XisI is a protein from Cyanobacteriota, and the binder designed against it here is a nanobody (VHH). The site is largely helical, with leucine and tyrosine side chains lying among polar and charged ones.

Target sequence: MDNVDRYSNLIKQLLQEYASYKSLNKDIERQFVCDTKNHHYQIVNMGWQNKIRVYGCTLHLDIKDGKIWIQHNTTEIEIAEKLVNLGVPKHDIVIGFHSPFKRKFTEYAVN

Starting nanobody: QGQLVESGGGLVQPGGSLRLSCADAGSTISIYVLGWYRQAPGKERELVARILPNGNTKYADFVKGRFTISRDNAKSTLYLQMNSLKPEDTAMYYCAKQPLLFPSPENTYWGQGTRVTVSA

Structure prediction before any mutation:
Amino acid sequence: MDNVDRYSNLIKQLLQEYASYKSLNKDIERQFVCDTKNHHYQIVNMGWQNKIRVYGCTLHLDIKDGKIWIQHNTTEIEIAEKLVNLGVPKHDIVIGFHSPFKRKFTEYAVN
Amino acid sequence: QGQLVESGGGLVQPGGSLRLSCADAGSTISIYVLGWYRQAPGKERELVARILPNGNTKYADFVKGRFTISRDNAKSTLYLQMNSLKPEDTAMYYCAKQPLLFPSPENTYWGQGTRVTVSA
Repeated sequence: MDNVDRYSNLIKQLLQEYASYKSLNKDIERQFVCDTKNHHYQIVNMGWQNKIRVYGCTLHLDIKDGKIWIQHNTTEIEIAEKLVNLGVPKHDIVIGFHSPFKRKFTEYAVN
Repeated sequence: QGQLVESGGGLVQPGGSLRLSCADAGSTISIYVLGWYRQAPGKERELVARILPNGNTKYADFVKGRFTISRDNAKSTLYLQMNSLKPEDTAMYYCAKQPLLFPSPENTYWGQGTRVTVSA
């Protein structure tokens, strides 16, 4: 199994587990939405809070050129550290929400 | 969630060896932190060893190199190789799994335990 397949399986398991945890607000649902062909993996929250529509992506991972890109993360999860603990080497992780300049000051890959 | 089932406990003489196994019949373990804990009569449950999905391990100080924790994600099984056993190792041994994302006591899944007795 090449690294892309391995990373896809890890992300699917991780995000399916995350989506299975019950939100404190029962009116907010977490959905795991993914495209395993083009390797886009998202958690989307949706529901209602006090008459206000809640809808948005809270976590977005891509696999691009054999690396995991963290494109967006407004969750409480330190997802890069979790990926390292799952066995993903730091040079295969890109903090996509940092500018290319800022990425140079991390332990992760620039691209 | 799966069921954790320990095996491999028994009666052994001091200096002997045992290999404990813990199988997760209902799910994969690949995204979980796994651990062995023990509880002697009248004592609190204490960590023996834990292992991350990437293979990184941590051992309690009392292990002193005598035990080795390992995991086989493909078989959904956790192991504890116990060598140079001492009478003070006598306890119920429990396997546990804890989600990597939310590692808290309320999210920990426990097995029923396997008894280890070390005596002449």

Residues are numbered sequentially along each chain, not by an antibody scheme. Initially, CDR1 meets target Gln13, Glu17 and Leu86, CDR2 lies along target Val84 to Leu86, and CDR3 extends from target Tyr18 and Tyr21 to Lys82 and its neighbours. All structures and outcomes below are computed predictions, plausible but untested by experiment. Each variant makes replacements in the best nanobody so far, called the parent sequence, and is compared with it.

## Variant 1

Tyr32→His in CDR1 leaves predicted binding essentially unchanged. Either ring only grazes target Glu17, and the parent sequence keeps its tyrosine.

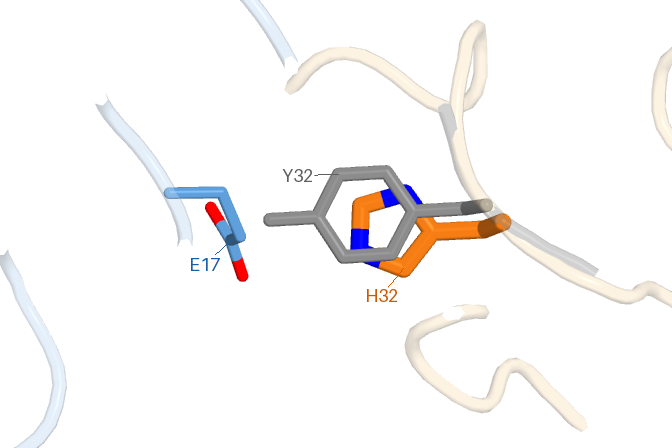
Tyr32→His beside target Glu17, with the old side chain in gray, the new one in orange and the target in blue. Dashes in these pictures mark polar contacts in a single prediction; a bond that most other predictions lack is treated as absent in the text.

## Variant 2

Thr28→Gln, also in CDR1, is about equivalent by the score and is not adopted. Although longer, glutamine has the same marginal contact with target Gln13 as threonine.

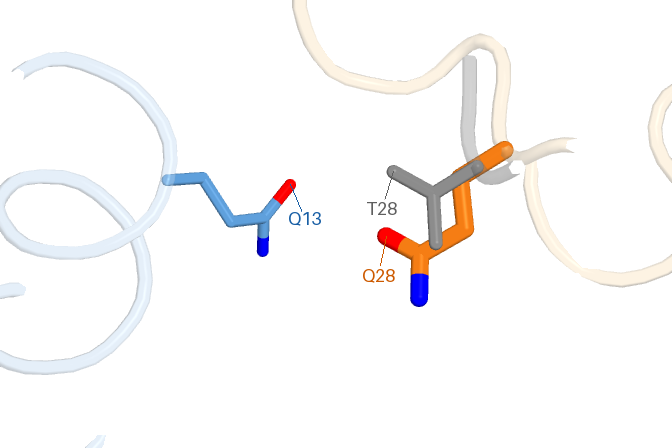
Thr28→Gln near target Gln13.

## Variant 3

Pro53→Leu in CDR2 is predicted to destabilize the complex greatly. Proline rests against target Leu86, whereas the variant cannot be placed reliably. The restricted backbone of proline may help to shape this loop.

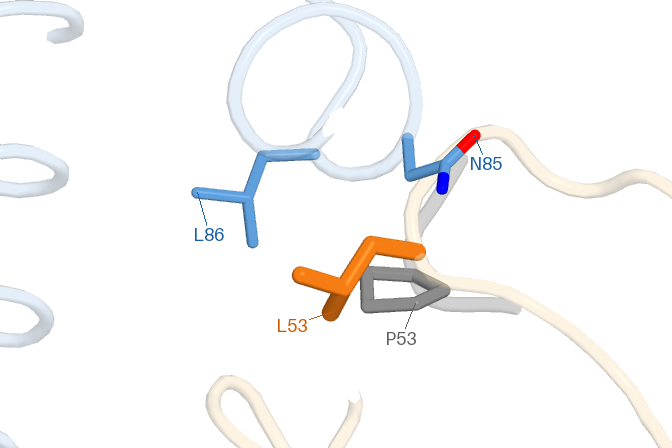
Pro53→Leu overlaid on the parent pose, with target Asn85 and Leu86.

## Variant 4

Leu101→Glu in CDR3 gives a much poorer predicted binder. The leucine sits among target Leu14, Tyr18 and Ile77, where burying a carboxylate would probably be costly. No dependable binding mode emerges with glutamate.

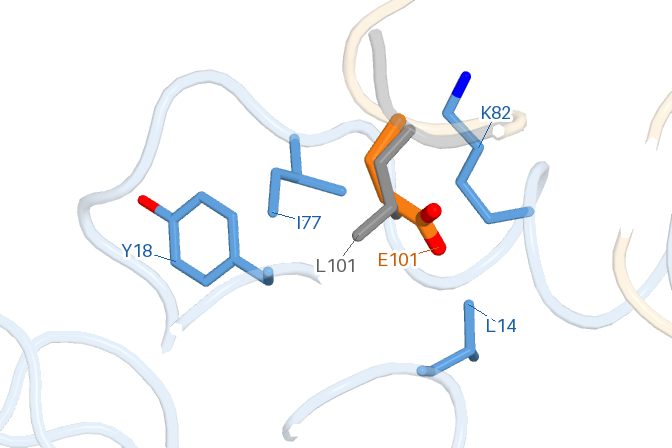
Leu101→Glu with target Leu14, Tyr18, Ile77 and Lys82.

## Variant 5

Phe102→Leu in CDR3 is predicted to stabilize the complex and enters the parent sequence. Both side chains lie against target Tyr18 and Tyr21, but new packing appears elsewhere: binder Tyr32, Leu101 and Asn107 meet target Glu17, Ile79 and Tyr21, respectively. The smaller residue may let the surrounding loops settle closer.

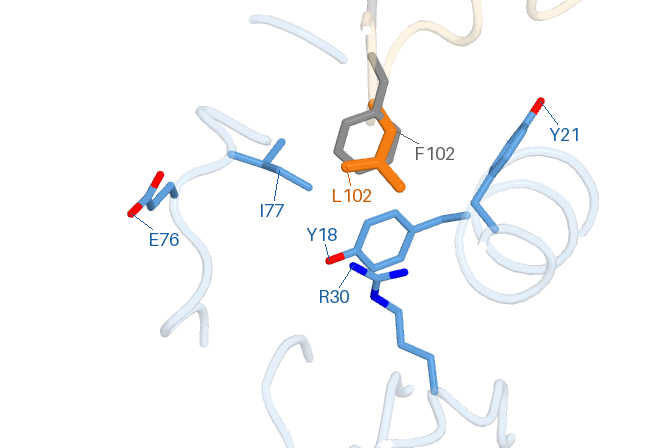
Phe102→Leu with target Tyr18, Tyr21 and Ile77.

## Variant 6

With Pro99→Lys in CDR3, the nanobody is expected to be a far weaker binder. A compact ring against target Tyr21 gives way to a flexible, charged chain, and the pose becomes uncertain. Both packing and loop shape may suffer.

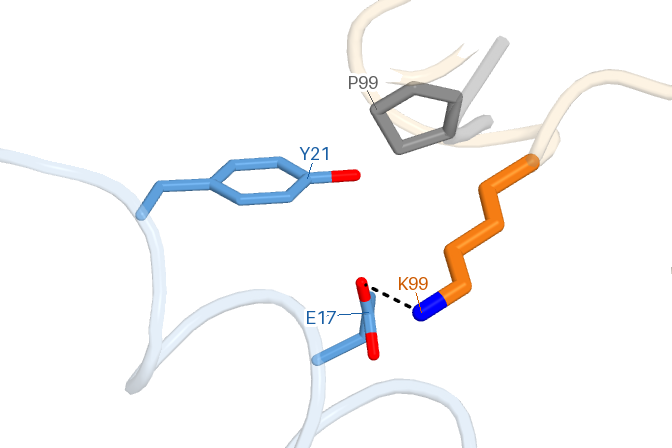
Pro99→Lys near target Glu17 and Tyr21.

## Variant 7

Ile31→Val/Tyr32→Leu/Tyr109→Arg is superior by the score, and all three replacements are carried forward. In CDR1, valine keeps the contacts of isoleucine with target Gln13, Glu17 and Leu86 and adds Leu14. Binder Leu32 still lies against target Glu17 but lacks the hydrogen bond that tyrosine makes in the parent sequence. In CDR3, Tyr109 skims target Tyr21, while arginine finds no lasting partner. The gain cannot be assigned to any one replacement.

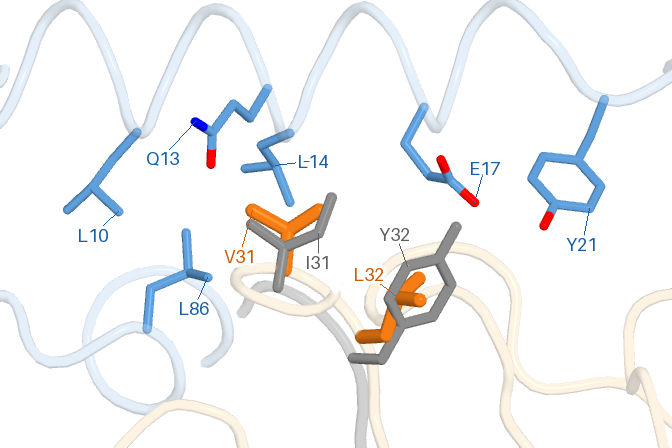
Ile31→Val/Tyr32→Leu with target Gln13, Leu14, Glu17 and Leu86.

## Variant 8

Pro53→Gln is markedly inferior by the score. The proline again covers target Leu86, and the variant has no trustworthy pose. Since polar and nonpolar substitutes both fare badly, the geometry of proline probably matters more than its hydrophobicity.

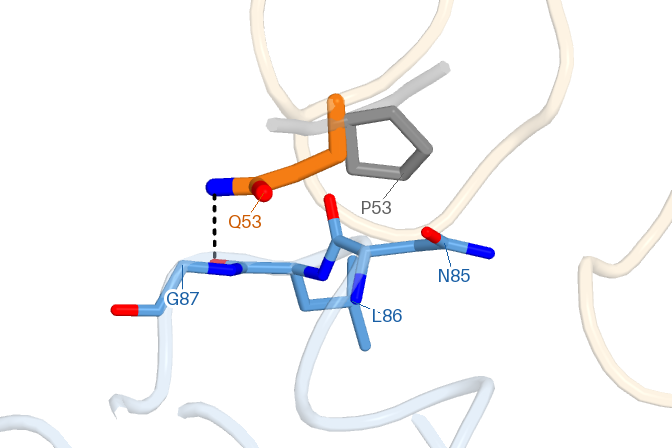
Pro53→Gln beside target Asn85, Leu86 and Gly87.

## Variant 9

Leu32→His/Pro103→Ala yields a better predicted binder, which becomes the parent sequence. Histidine preserves the packing against target Glu17 and adds a hydrogen bond to it. In CDR3, alanine gives up the faint contact of proline with target Lys82, and binder Leu100 loses its backbone hydrogen bond to that lysine. The new bond may contribute, but the two replacements are not separated, and histidine offered no advantage over tyrosine in the starting nanobody.

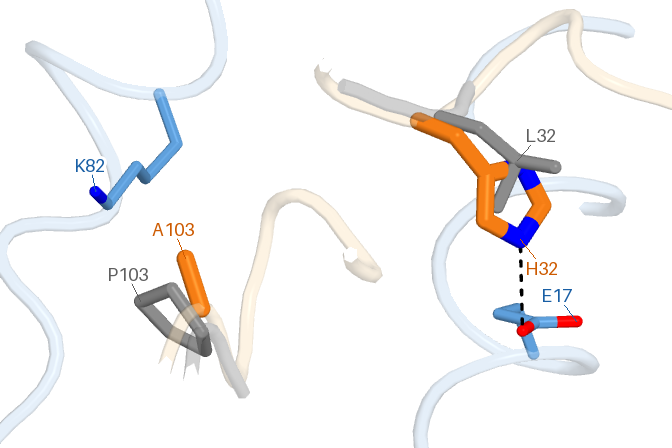
Leu32→His/Pro103→Ala with target Glu17 and Lys82.

## Variant 10

His32→Asn/Pro99→Tyr is predicted to destabilize the complex severely. The tyrosine contacts target Leu14, Glu17, Tyr18 and Tyr21 and hydrogen-bonds to the backbone of Leu14 and Tyr18. However, asparagine hardly reaches target Glu17, and binder Val31 and Leu100 lose their packing against target Glu17 and Leu14, respectively. Extra contacts at one position need not improve the whole interface.

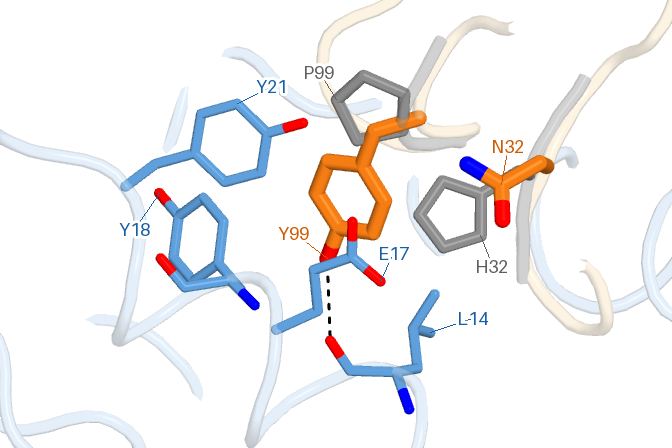
His32→Asn/Pro99→Tyr with target Leu14, Glu17, Tyr18 and Tyr21.

## Variant 11

A much weaker binder is expected from His32→Tyr/Asn54→Ile. In the parent sequence, histidine hydrogen-bonds to target Glu17, and the CDR2 asparagine to the backbone of target Val84 and Asn85. The variant's placement is unresolved. Because earlier parents accommodate Tyr32, loss of the asparagine is the likelier cause, although it is not isolated.

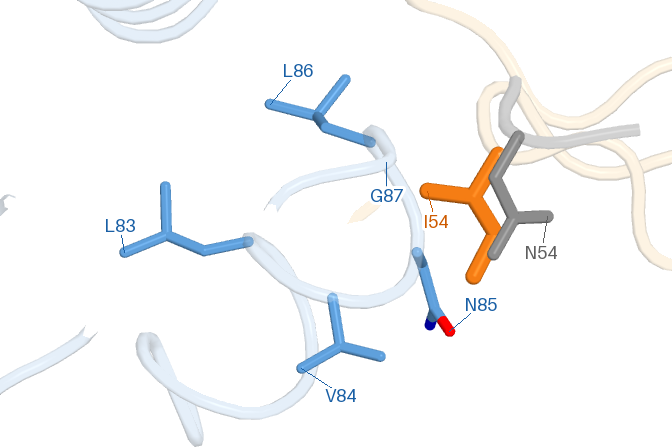
Asn54→Ile overlaid on the parent pose, with target Leu83 to Gly87.

## Variant 12

Leu101→Tyr is far inferior by the score. The leucine now nestles among target Leu14, Tyr18, Ile77, Ile79 and Lys82, and tyrosine yields no convincing pose. Together with the glutamate result, this suggests a pocket suited to a nonpolar side chain of moderate size.

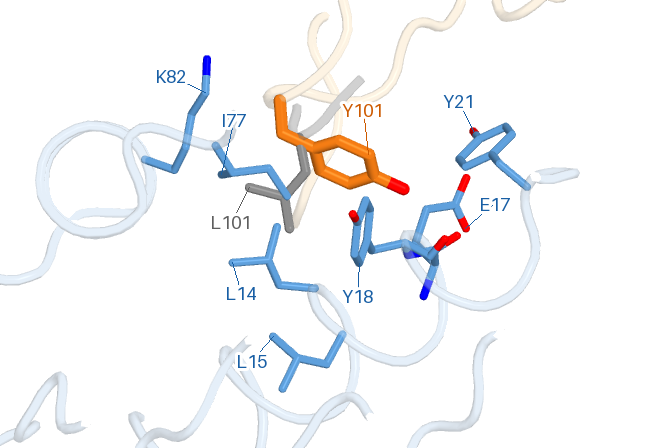
Leu101→Tyr with target Leu14, Tyr18, Ile77 and Lys82.

## Variant 13

Asn54→Asp makes a much poorer predicted binder. Packing and the backbone-to-backbone hydrogen bond with target Asn85 persist, but the bond to the backbone of target Val84 disappears. An amide can donate a hydrogen bond to a carbonyl and a carboxylate cannot, which probably explains the large effect of so similar a shape.

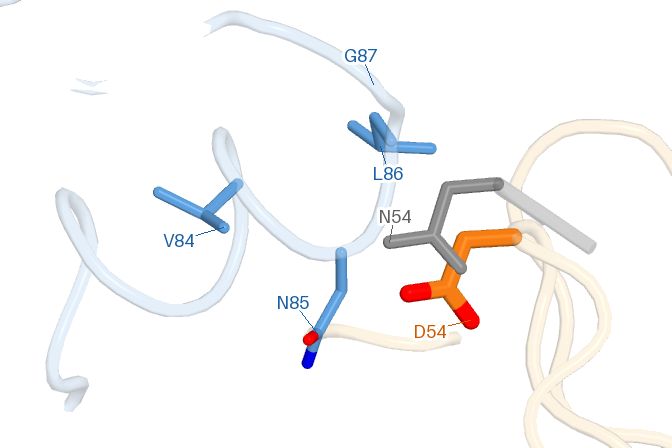
Asn54→Asp beside target Val84 to Gly87.

## Variant 14

Ile31→Val is reversed in Val31→Ile/Asn56→Ser/Leu102→Phe, which is predicted to destabilize the complex substantially. Isoleucine lacks the contact of valine with target Leu14, phenylalanine keeps target Tyr18 and Tyr21, and CDR2 position 56 has no persistent contact either way. Binder His32, Leu100 and Leu101 also lose packing against target Glu17, Leu14 and Ile79, respectively. The two larger residues may hold the loops away, consistent with variant 5.

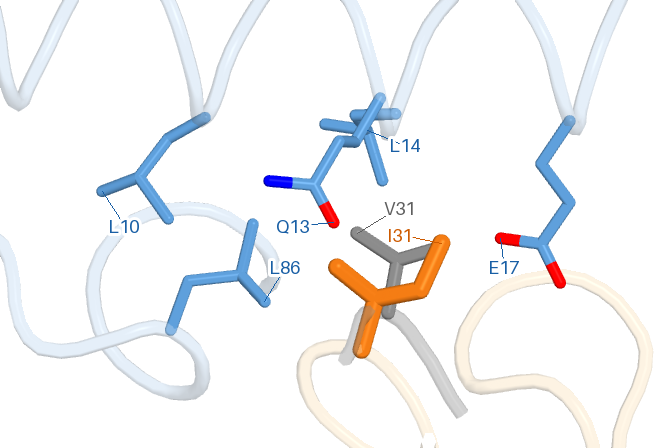
Val31→Ile with target Gln13, Leu14, Glu17 and Leu86.

## Variant 15

Leu100→Glu in CDR3 is expected to give a far weaker binder. Leucine spans target Leu14, Lys82, Asn85 and Leu86, while the variant cannot be positioned with confidence. Any attraction to the lysine is presumably outweighed by placing a charge beside two leucines.

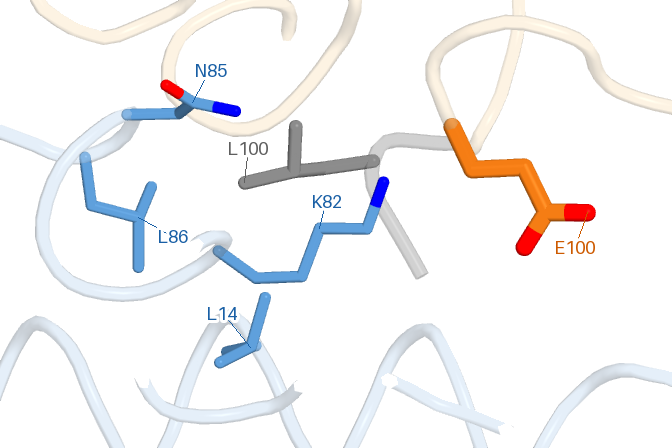
Leu100→Glu overlaid on the parent pose, with target Leu14, Lys82, Asn85 and Leu86.

## Variant 16

By the score, Ser30→Leu/Val31→Tyr/Leu102→Tyr is greatly inferior. It removes the serine that hydrogen-bonds to target Gln13 and introduces large rings where smaller residues meet target Leu14 and Tyr18. Crowding is plausible, but there is no reliable pose to show it.

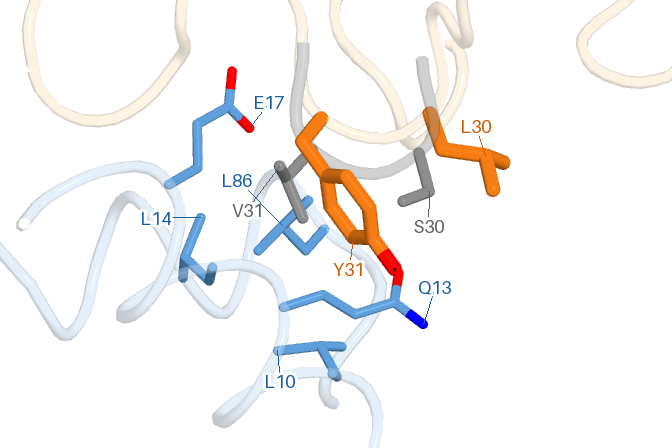
Ser30→Leu/Val31→Tyr with target Gln13, Leu14, Glu17 and Leu86.

## Variant 17

Leu52→Trp/Asn54→Asp in CDR2 produces a far poorer predicted binder. Both original residues lie against target Asn85, and the variant has no well-defined binding mode. Aspartate alone is already very unfavourable, so the effect of tryptophan remains unknown.

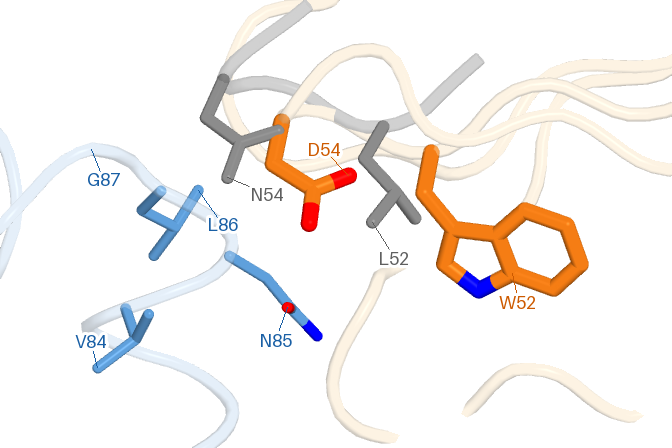
Leu52→Trp/Asn54→Asp beside target Val84 to Gly87.

## Variant 18

Leu52→His/Pro99→Gln/Asn107→Trp is predicted to destabilize the complex sharply. In the parent sequence, the leucine contacts target Asn85, and the two CDR3 residues share target Tyr21. The variant's pose is too uncertain to explain the result, although every variant lacking binder Pro99 fares badly.

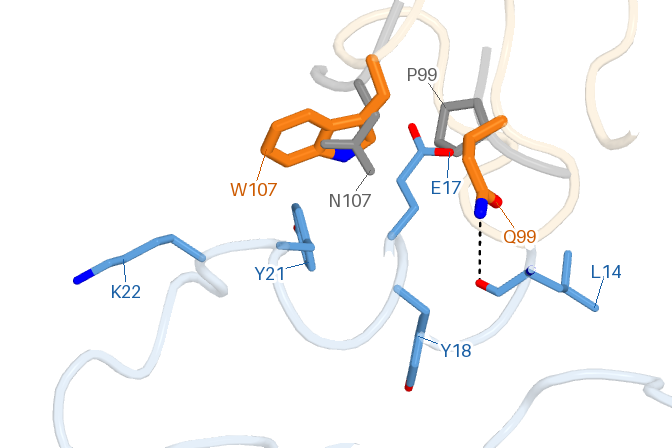
Pro99→Gln/Asn107→Trp with target Glu17, Tyr18 and Tyr21.

## The resulting interface

The best design is variant 9, which differs from the start by Ile31→Val/Tyr32→His/Phe102→Leu/Pro103→Ala/Tyr109→Arg. Its interface is modelled with confidence, and it is expected to be a much stronger binder than the starting nanobody.

Final sequence: QGQLVESGGGLVQPGGSLRLSCADAGSTISVHVLGWYRQAPGKERELVARILPNGNTKYADFVKGRFTISRDNAKSTLYLQMNSLKPEDTAMYYCAKQPLLLASPENTRWGQGTRVTVSA

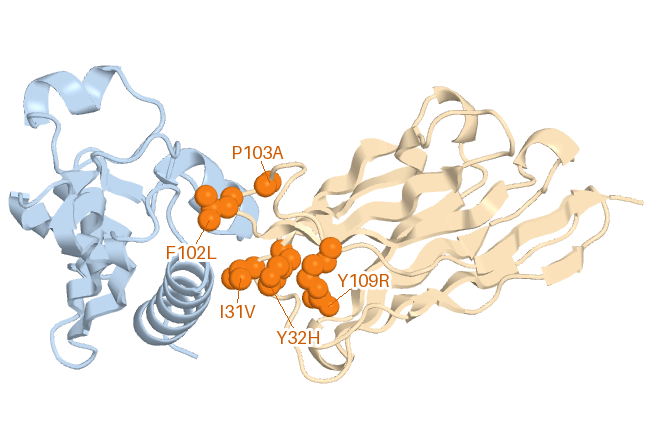
The final complex, with the target in pale blue, the binder in pale orange and side chains that differ from the start as orange spheres.

The predictions favor a nonpolar CDR3 core. Binder Leu100 and Leu101 cover the surface around target Leu14 and Lys82, Leu102 lies against target Tyr18 and Tyr21, and binder Pro99 and Asn107 also meet Tyr21. In CDR2, they favor Pro53 against target Leu86 and the amide of Asn54 at the backbone of target Val84, with binder Leu52 beside target Asn85. The preferred CDR1 has a compact Val31, with Ser30 and His32 hydrogen-bonding to target Gln13 and Glu17, although support for these three comes from combined replacements.

The same predictions argue against glutamate at binder positions 100 and 101, aromatic bulk at 101 and 102, replacement of the proline at 53 or 99, and loss of the side-chain hydrogen-bond donor at 54.